The starting design was a 66-residue minibinder that laid helices 1 and 3 across strands and loops of its target, Immunity protein 8 from Pseudomonas. All structures and binding effects described here were predicted, not measured.

Target sequence: MNAKLKRVHSPDIYNLENHHPECSDDFSFLLQAMIGPADEDGEESFDIEVCTPKWIEKKLGLDEVLVGMHYIIVREYNYQKIIHTIEKFLLSCSGANWNEVSKKVSRLGLWEFESYEDGGHE

Starting binder: MTAKEFVKIKRALLDEIEAMEPGDKAKSAELERRIRAALAAAERDLGPDSIQSRRFKDLLKMLAFK

Computed backbone of the complex, before any changes:
């Protein structure tokens, strides 16, 4: 079973394909990648933060610490490069069933079924 | 409600947002009420910082594009 990128959208950007950031080297936005089995209908949402090194440097400041999970770091906005990067990652996400595949995909983006609770429900 | 049940609601709302005509004020108002109700339920059942609560807030932003 192989993963496929079905569609992308963002709550920060109306049209990802035609987007032109105000600052070419200083931005951050949420990309929601809809990824599902290549040979079946269906998709699940994986959140990816797409940002520039200059944005990260400003976010860090002197005393900030960022946990660097689910980032795609770019020098400039290039829709096709972002899409190709995601698609290339998905080539390594094959498995026997969707559960195996989605666990591999979740290394790239925050899966919509990801649980934040460790050690229980109390 | 569970996270799985909230994801089903989110997907239906997303599909309706993507299918609606821009400038449809009646549909926009209907969707906003439904999204806010789902958000309140997700915040109550899973917490205000849960993934599902954040996804419903994201839907409100996407609806605002229309």
């Amino acid at each position: 079973m192989n993963a496929k990128l079905k569609r992308v959208h963002s709550p920060d950007i109306y049209n990802l394909e035609n987007h032109h950031p105000e600052c070419s080297d200083d931005f951050s936005f949420l990309l929601q990648a809809m990824i599902g089995p290549a040979d079946e209908d269906g998709e699940e949402s994986f959140d990816i933060e797409v940002c520039t090194p200059k944005w990260i440097e400003k976010k860090l400041g002197l005393d900030e610490v960022l946990v660097g999970m689910h980032y795609i770091i770019v020098r400039e906005y290039n829709y096709q490069k972002i899409i190709h990067t995601i698609e290339k990652f998905l080539l390594s996400c094959s498995g026997a069933n969707w559960n195996e595949v989605s666990k591999k995909v979740s290394r790239l983006g925050l899966w919509e079924f990801e649980s934040y609770e460790d050690g229980g429900h109390e | 409600m569970t996270a799985k049940e909230f994801v089903k609601i989110k997907r239906a709302l997303l599909d309706e947002i993507e299918a609606m005509e821009p400038g449809d004020k009646a549909k926009s108002a209907e969707l906003e009420r439904r999204i806010r109700a789902a958000l309140a339920a997700a915040e109550r059942d899973l917490g205000p910082d849960s993934i599902q609560s954040r996804r419903f807030k994201d839907l409100l932003k996407m609806l605002a594009f229309k």

On helix 1, Asp15 and Glu18 paired with target Arg7, while Val7 rested against target Glu112 and Phe113. Helix 3 stretched from the target's Leu110–Glu114 loop to its Pro11–Tyr14 loop. Each design mutated the parent sequence, meaning the best binder so far, and was compared with it.

## Design 1

Together, p.Lys10Gln and p.Ile51Val were expected to make little difference. On helix 1, Gln10 lost the salt bridge to target Glu112, as did binder Arg55. On helix 3, the shorter Val51 still touched target Glu112 but no longer Leu110 or Glu114. These losses did not explain the unchanged outcome, and neither mutation was kept.

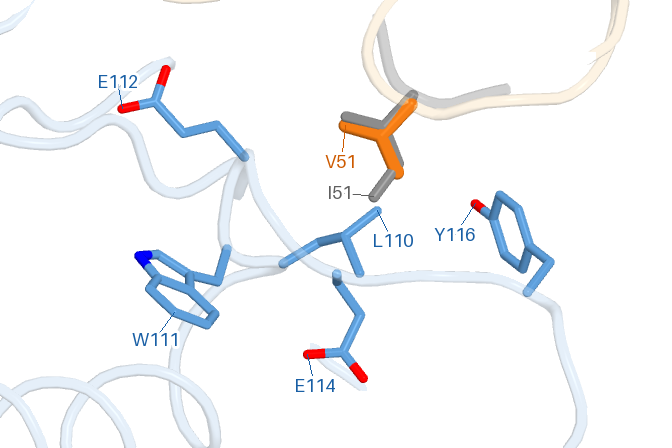
The p.Ile51Val site with target Leu110, Glu112 and Glu114, showing the old side chain in gray, the new in orange and target residues in blue. Dashes in these pictures mark polar contacts in a single prediction; the text counts only contacts that most of the models share.

## Design 2

The mutation p.Phe65Arg was expected to hurt and was dropped. Late in helix 3, Phe65 had covered target Pro11, Asp12, Ile13 and Tyr14. Arginine hydrogen-bonded to that loop's backbone but lay against only Asp12, suggesting that polar bonds could not replace broad nonpolar contact.

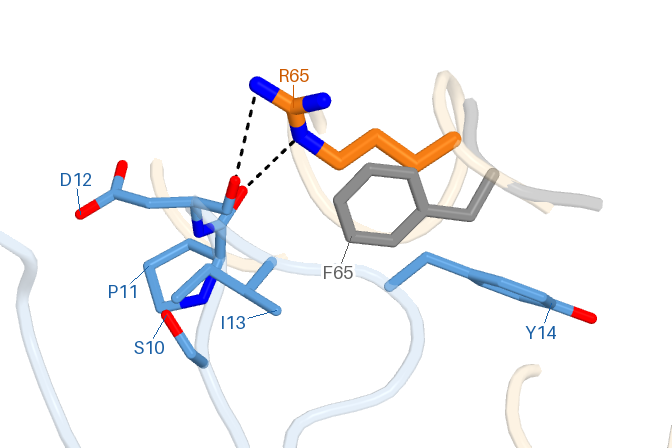
The p.Phe65Arg site beside target Ser10 through Tyr14.

## Design 3

Combining p.Ala3Lys with p.Phe65Leu was expected to help, and both entered the parent sequence. Early in helix 1, Ala3 had only grazed target Phe113, whereas Lys3 formed a salt bridge with target Asp118. Leu65 gave up target Pro11 but kept Asp12, Ile13 and Tyr14. The new charge pair, a better hydrophobic fit or both may have contributed.

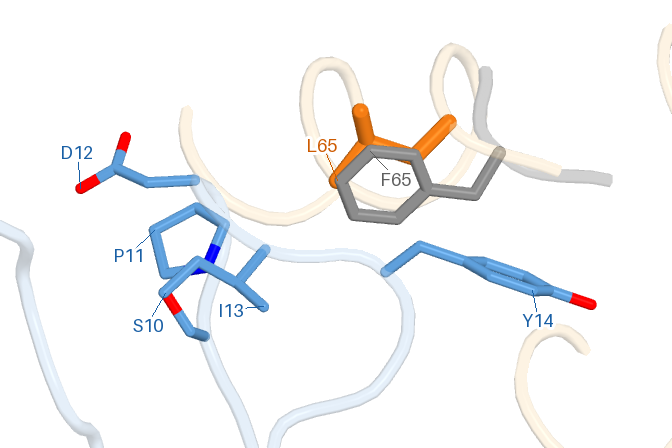
The p.Phe65Leu site beside target Ser10 through Tyr14.

## Design 4

On its own, p.Lys10Arg was expected to help, so it was carried forward. Position 10 traded its salt bridge with target Glu112 for hydrogen bonds to His9 and Gln32 on the target's strands. Arginine's long reach and multiple donors probably suited this polar patch. Binder Leu14 also gained contact with target Met34.

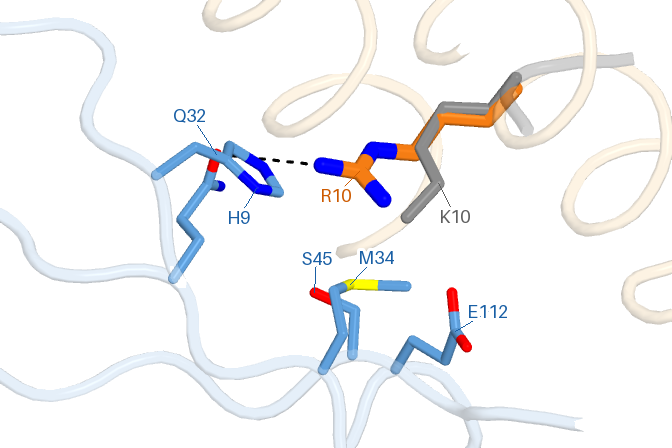
The p.Lys10Arg site with target His9, Gln32 and Glu112.

## Design 5

The pair p.Leu14Phe and p.Glu18Arg was expected to hurt greatly and was rejected. On helix 1, Leu14 had nestled against target His9 and Met34, and Glu18 had paired with target Arg7. The variant could not be placed reliably, so crowding by phenylalanine and repulsion between arginines remained possibilities only.

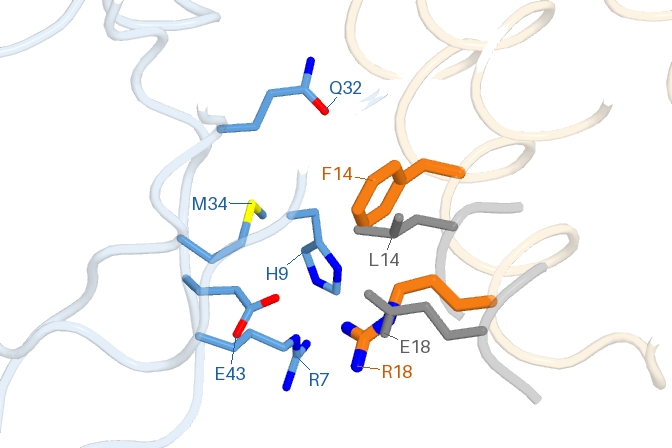
The p.Leu14Phe and p.Glu18Arg sites with target Arg7, His9 and Met34.

## Design 6

Little change was expected from p.Ala12Glu with p.Ile17Val, and the parent sequence stood. Neither helix 1 position engaged the target consistently before or after, which probably explained the tolerance.

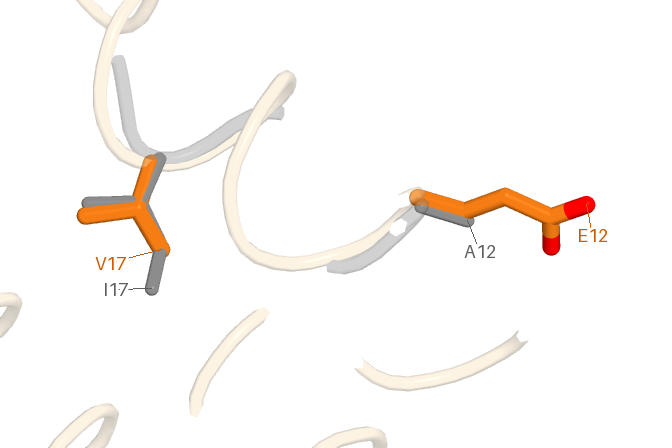
The p.Ala12Glu and p.Ile17Val sites, with no target residue close enough to draw.

## Design 7

Introducing p.Val7Asn and p.Asp58Ala was expected to be neutral, and neither was retained. Asn7 preserved valine's contacts and added hydrogen bonds to target Glu112. On helix 3, Ala58 stayed against target Pro11 and lost a hydrogen bond to target Gln32, but also removed a negative charge near target Asp47. Gains and losses may have cancelled.

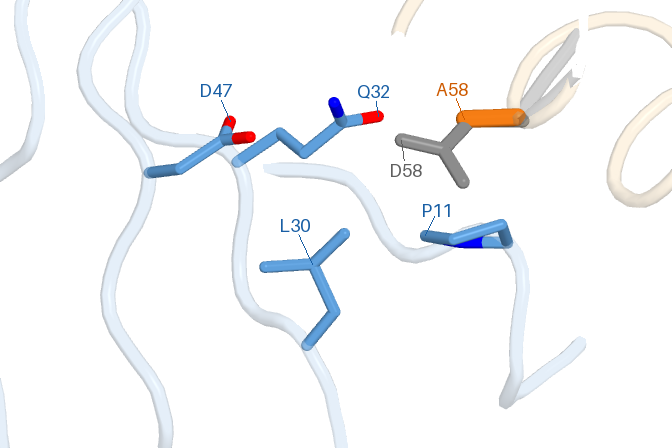
The p.Asp58Ala site with target Pro11, Gln32 and Asp47.

## Design 8

The mutation p.Leu13Ile was expected neither to help nor to hurt, and was set aside. Neither side chain made lasting contact with the target from this helix 1 position. Elsewhere, binder Arg10 gained a salt bridge to target Glu112, while binder Arg55 lost its packing against target Asp47.

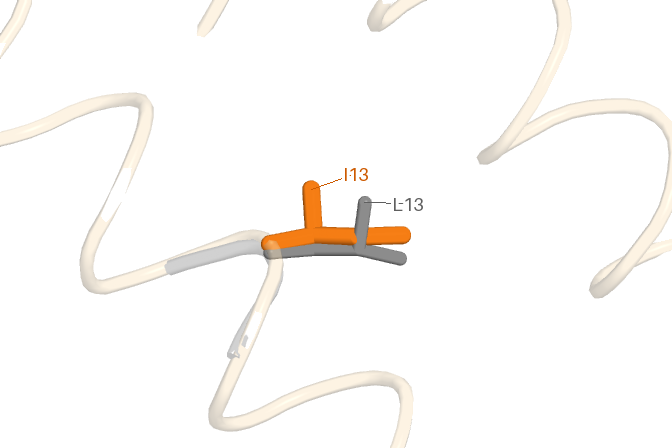
The p.Leu13Ile site, with no target residue within drawing range.

## Design 9

With p.Phe6Leu, binding was expected to stay about the same, so Phe6 remained. Neither residue had a stable target contact, suggesting that this interface did not depend on the ring.

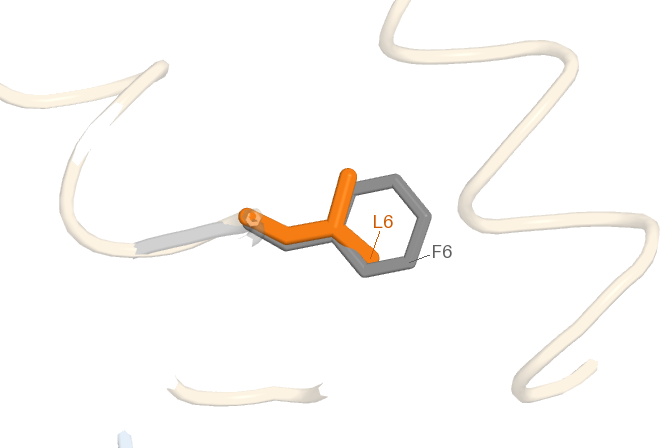
The p.Phe6Leu site, with no target residue near enough to show.

## Design 10

Together, p.Arg55Glu and p.Lys61Tyr were expected to hurt severely and were discarded. From helix 3, Arg55 had hydrogen-bonded to target Ser45 and the Leu110 backbone and paired with target Asp47, while Lys61 had paired with target Asp12. No dependable bound structure emerged. Removing both positive charges and placing an acid near target Asp47 plausibly spoiled the charge match.

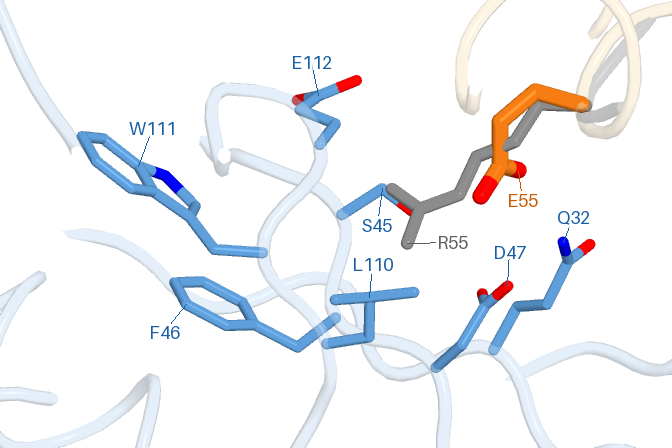
The p.Arg55Glu site, with the variant laid onto the parent's pose, near target Ser45, Asp47 and Glu112.

## Design 11

The combination of p.Arg55Met and p.Leu65Ile was expected to hurt greatly and was not kept. Its position on the target was uncertain. Methionine could not reproduce arginine's polar bonds to target Ser45 and Asp47, a likely cost, although the branching of Ile65 might also have fitted the target's Asp12–Tyr14 stretch poorly.

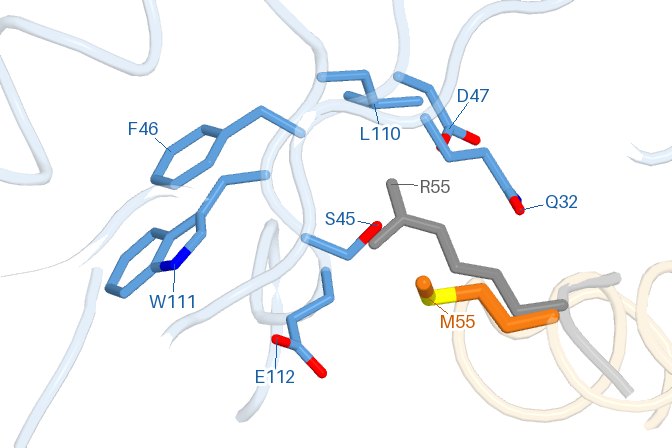
The p.Arg55Met site with target Ser45, Asp47 and Glu112.

## Design 12

Pairing p.Arg11Tyr with p.Leu14Asp was expected to hurt badly, leaving the parent sequence unchanged. On helix 1, Arg11 had formed a salt bridge with target Glu43, despite lying near target Arg7. The variant had no convincing placement. Losing that bridge, or putting a charge where Leu14 had met target His9 and Met34, could have been responsible.

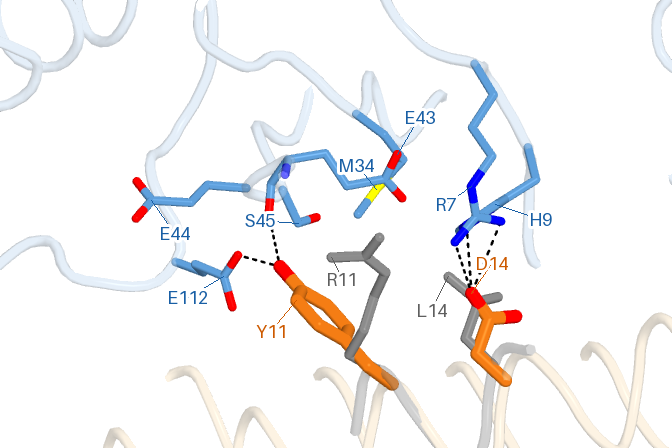
The p.Arg11Tyr and p.Leu14Asp sites with target His9, Met34 and Glu43.

## Design 13

The mutations p.Glu18Leu and p.Arg55His were jointly expected to help and joined the parent sequence. Leu18 gave up the salt bridge to target Arg7, merely brushing it. The compact His55 hydrogen-bonded to target Asp47 and lay against target Glu112, releasing target Ser45 and Leu110. Binder Arg10 lost its bond to target His9 but gained target Ser45 and Glu112. Histidine may have made room for this rearrangement, though neither mutation was tested alone.

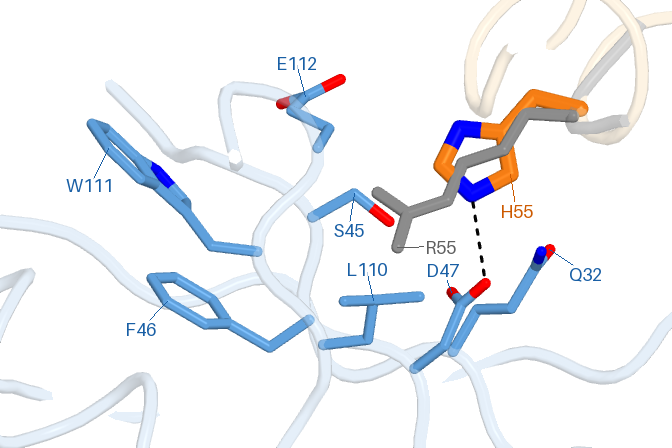
The p.Arg55His site with target Ser45, Asp47 and Glu112.

## Design 14

Applying p.Leu18Phe and p.Leu65Arg was expected to hurt, and both were dropped. Phe18 gained contact with target Arg7 and His9, but Arg65 exchanged packing against target Ile13 and Tyr14 for backbone hydrogen bonds, echoing Design 2. Binder Arg10 also lost its bonds to target Gln32 and Ser45, another possible cost.

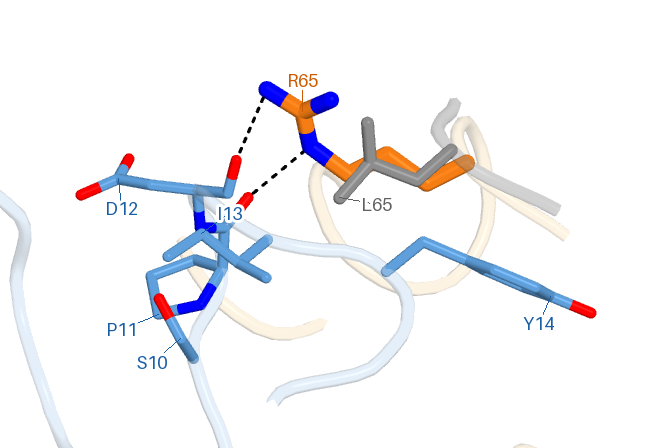
The p.Leu65Arg site beside target Ser10 through Tyr14.

## Design 15

Taken together, p.Arg10His and p.His55Arg were expected to hurt and were not adopted. Arg55 recovered its network with target Ser45, Asp47 and Leu110, but His10 held none of arginine's bonds to target Gln32, Ser45 and Glu112. Swapping the two residues apparently left position 10 with too little reach.

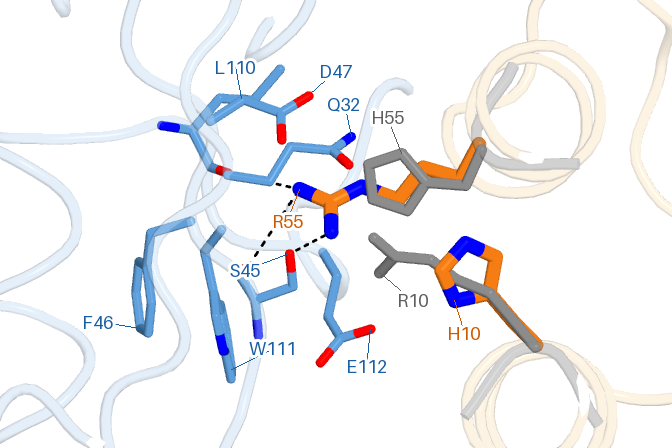
The p.His55Arg and p.Arg10His sites with target Gln32, Ser45, Asp47 and Glu112.

## Design 16

Alone, p.Arg10Tyr was expected to hurt greatly, so Arg10 stayed. Tyrosine replaced arginine's network with a hydrogen bond to target His9, and binder His55 lost hold of target Asp47. The neutral ring seemed unable to link this polar patch, and new packing by binder Phe6 and Leu14 did not compensate.

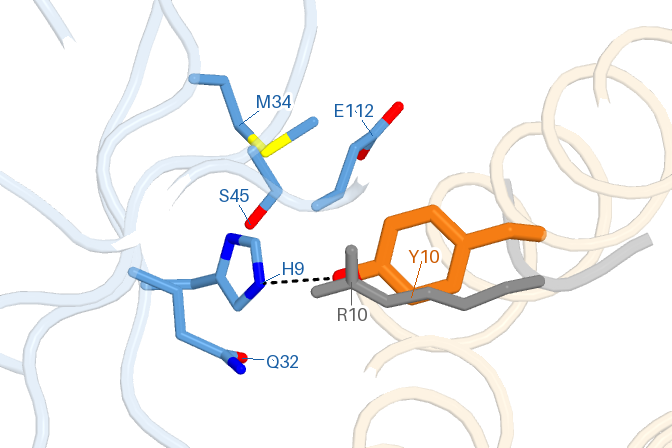
The p.Arg10Tyr site with target His9, Gln32, Ser45 and Glu112.

## Design 17

The pair p.Lys3Ile and p.Asp58Ser was expected to hurt severely and was rejected. Lys3 by then only skimmed the target, whereas Ile3 lay against target Phe113 and Tyr116. Ser58 lost the hydrogen bond to target Gln32, and binder Arg10 lost target Gln32 and Ser45. The disturbance of Arg10 may have mattered, but Asp58 had been replaced without net cost in Design 7, so neither mutation could be singled out.

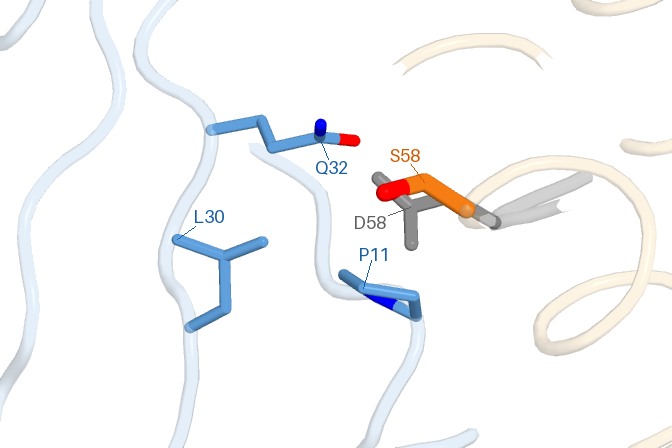
The p.Asp58Ser site with target Pro11, Leu30 and Gln32.

## What the predictions favored

Design 13 was best overall, with far better predicted binding than the start. It carried p.Ala3Lys, p.Lys10Arg, p.Glu18Leu, p.Arg55His and p.Phe65Leu.

Final binder: MTKKEFVKIRRALLDEILAMEPGDKAKSAELERRIRAALAAAERDLGPDSIQSRHFKDLLKMLALK

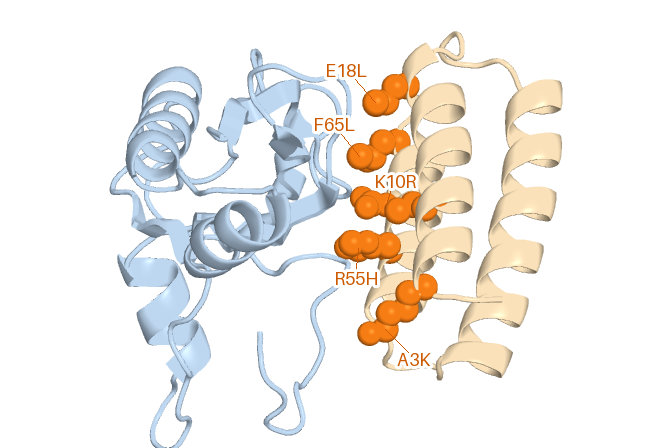
The final complex, with the target pale blue, the binder pale orange and side chains differing from the start as orange spheres.

The predictions favored a polar center: arginine at binder position 10 to link target Gln32, Ser45 and Glu112, and a hydrogen-bond donor at 55, histidine in the best design, facing target Asp47. Around it they favored hydrophobic side chains, with Leu14 against target His9 and leucine or phenylalanine at 65 against target Ile13 and Tyr14. Binder Arg11 and Asp15 complemented the charges of target Glu43 and Arg7, while binder positions 6, 12, 13 and 17 tolerated the mutations tried.

The clearest choices to avoid in the binder were tyrosine at 10 and arginine at 65. Glutamate or methionine at 55, phenylalanine or aspartate at 14, and Ile3 with Ser58 were also disfavored, though only on the evidence of paired mutations.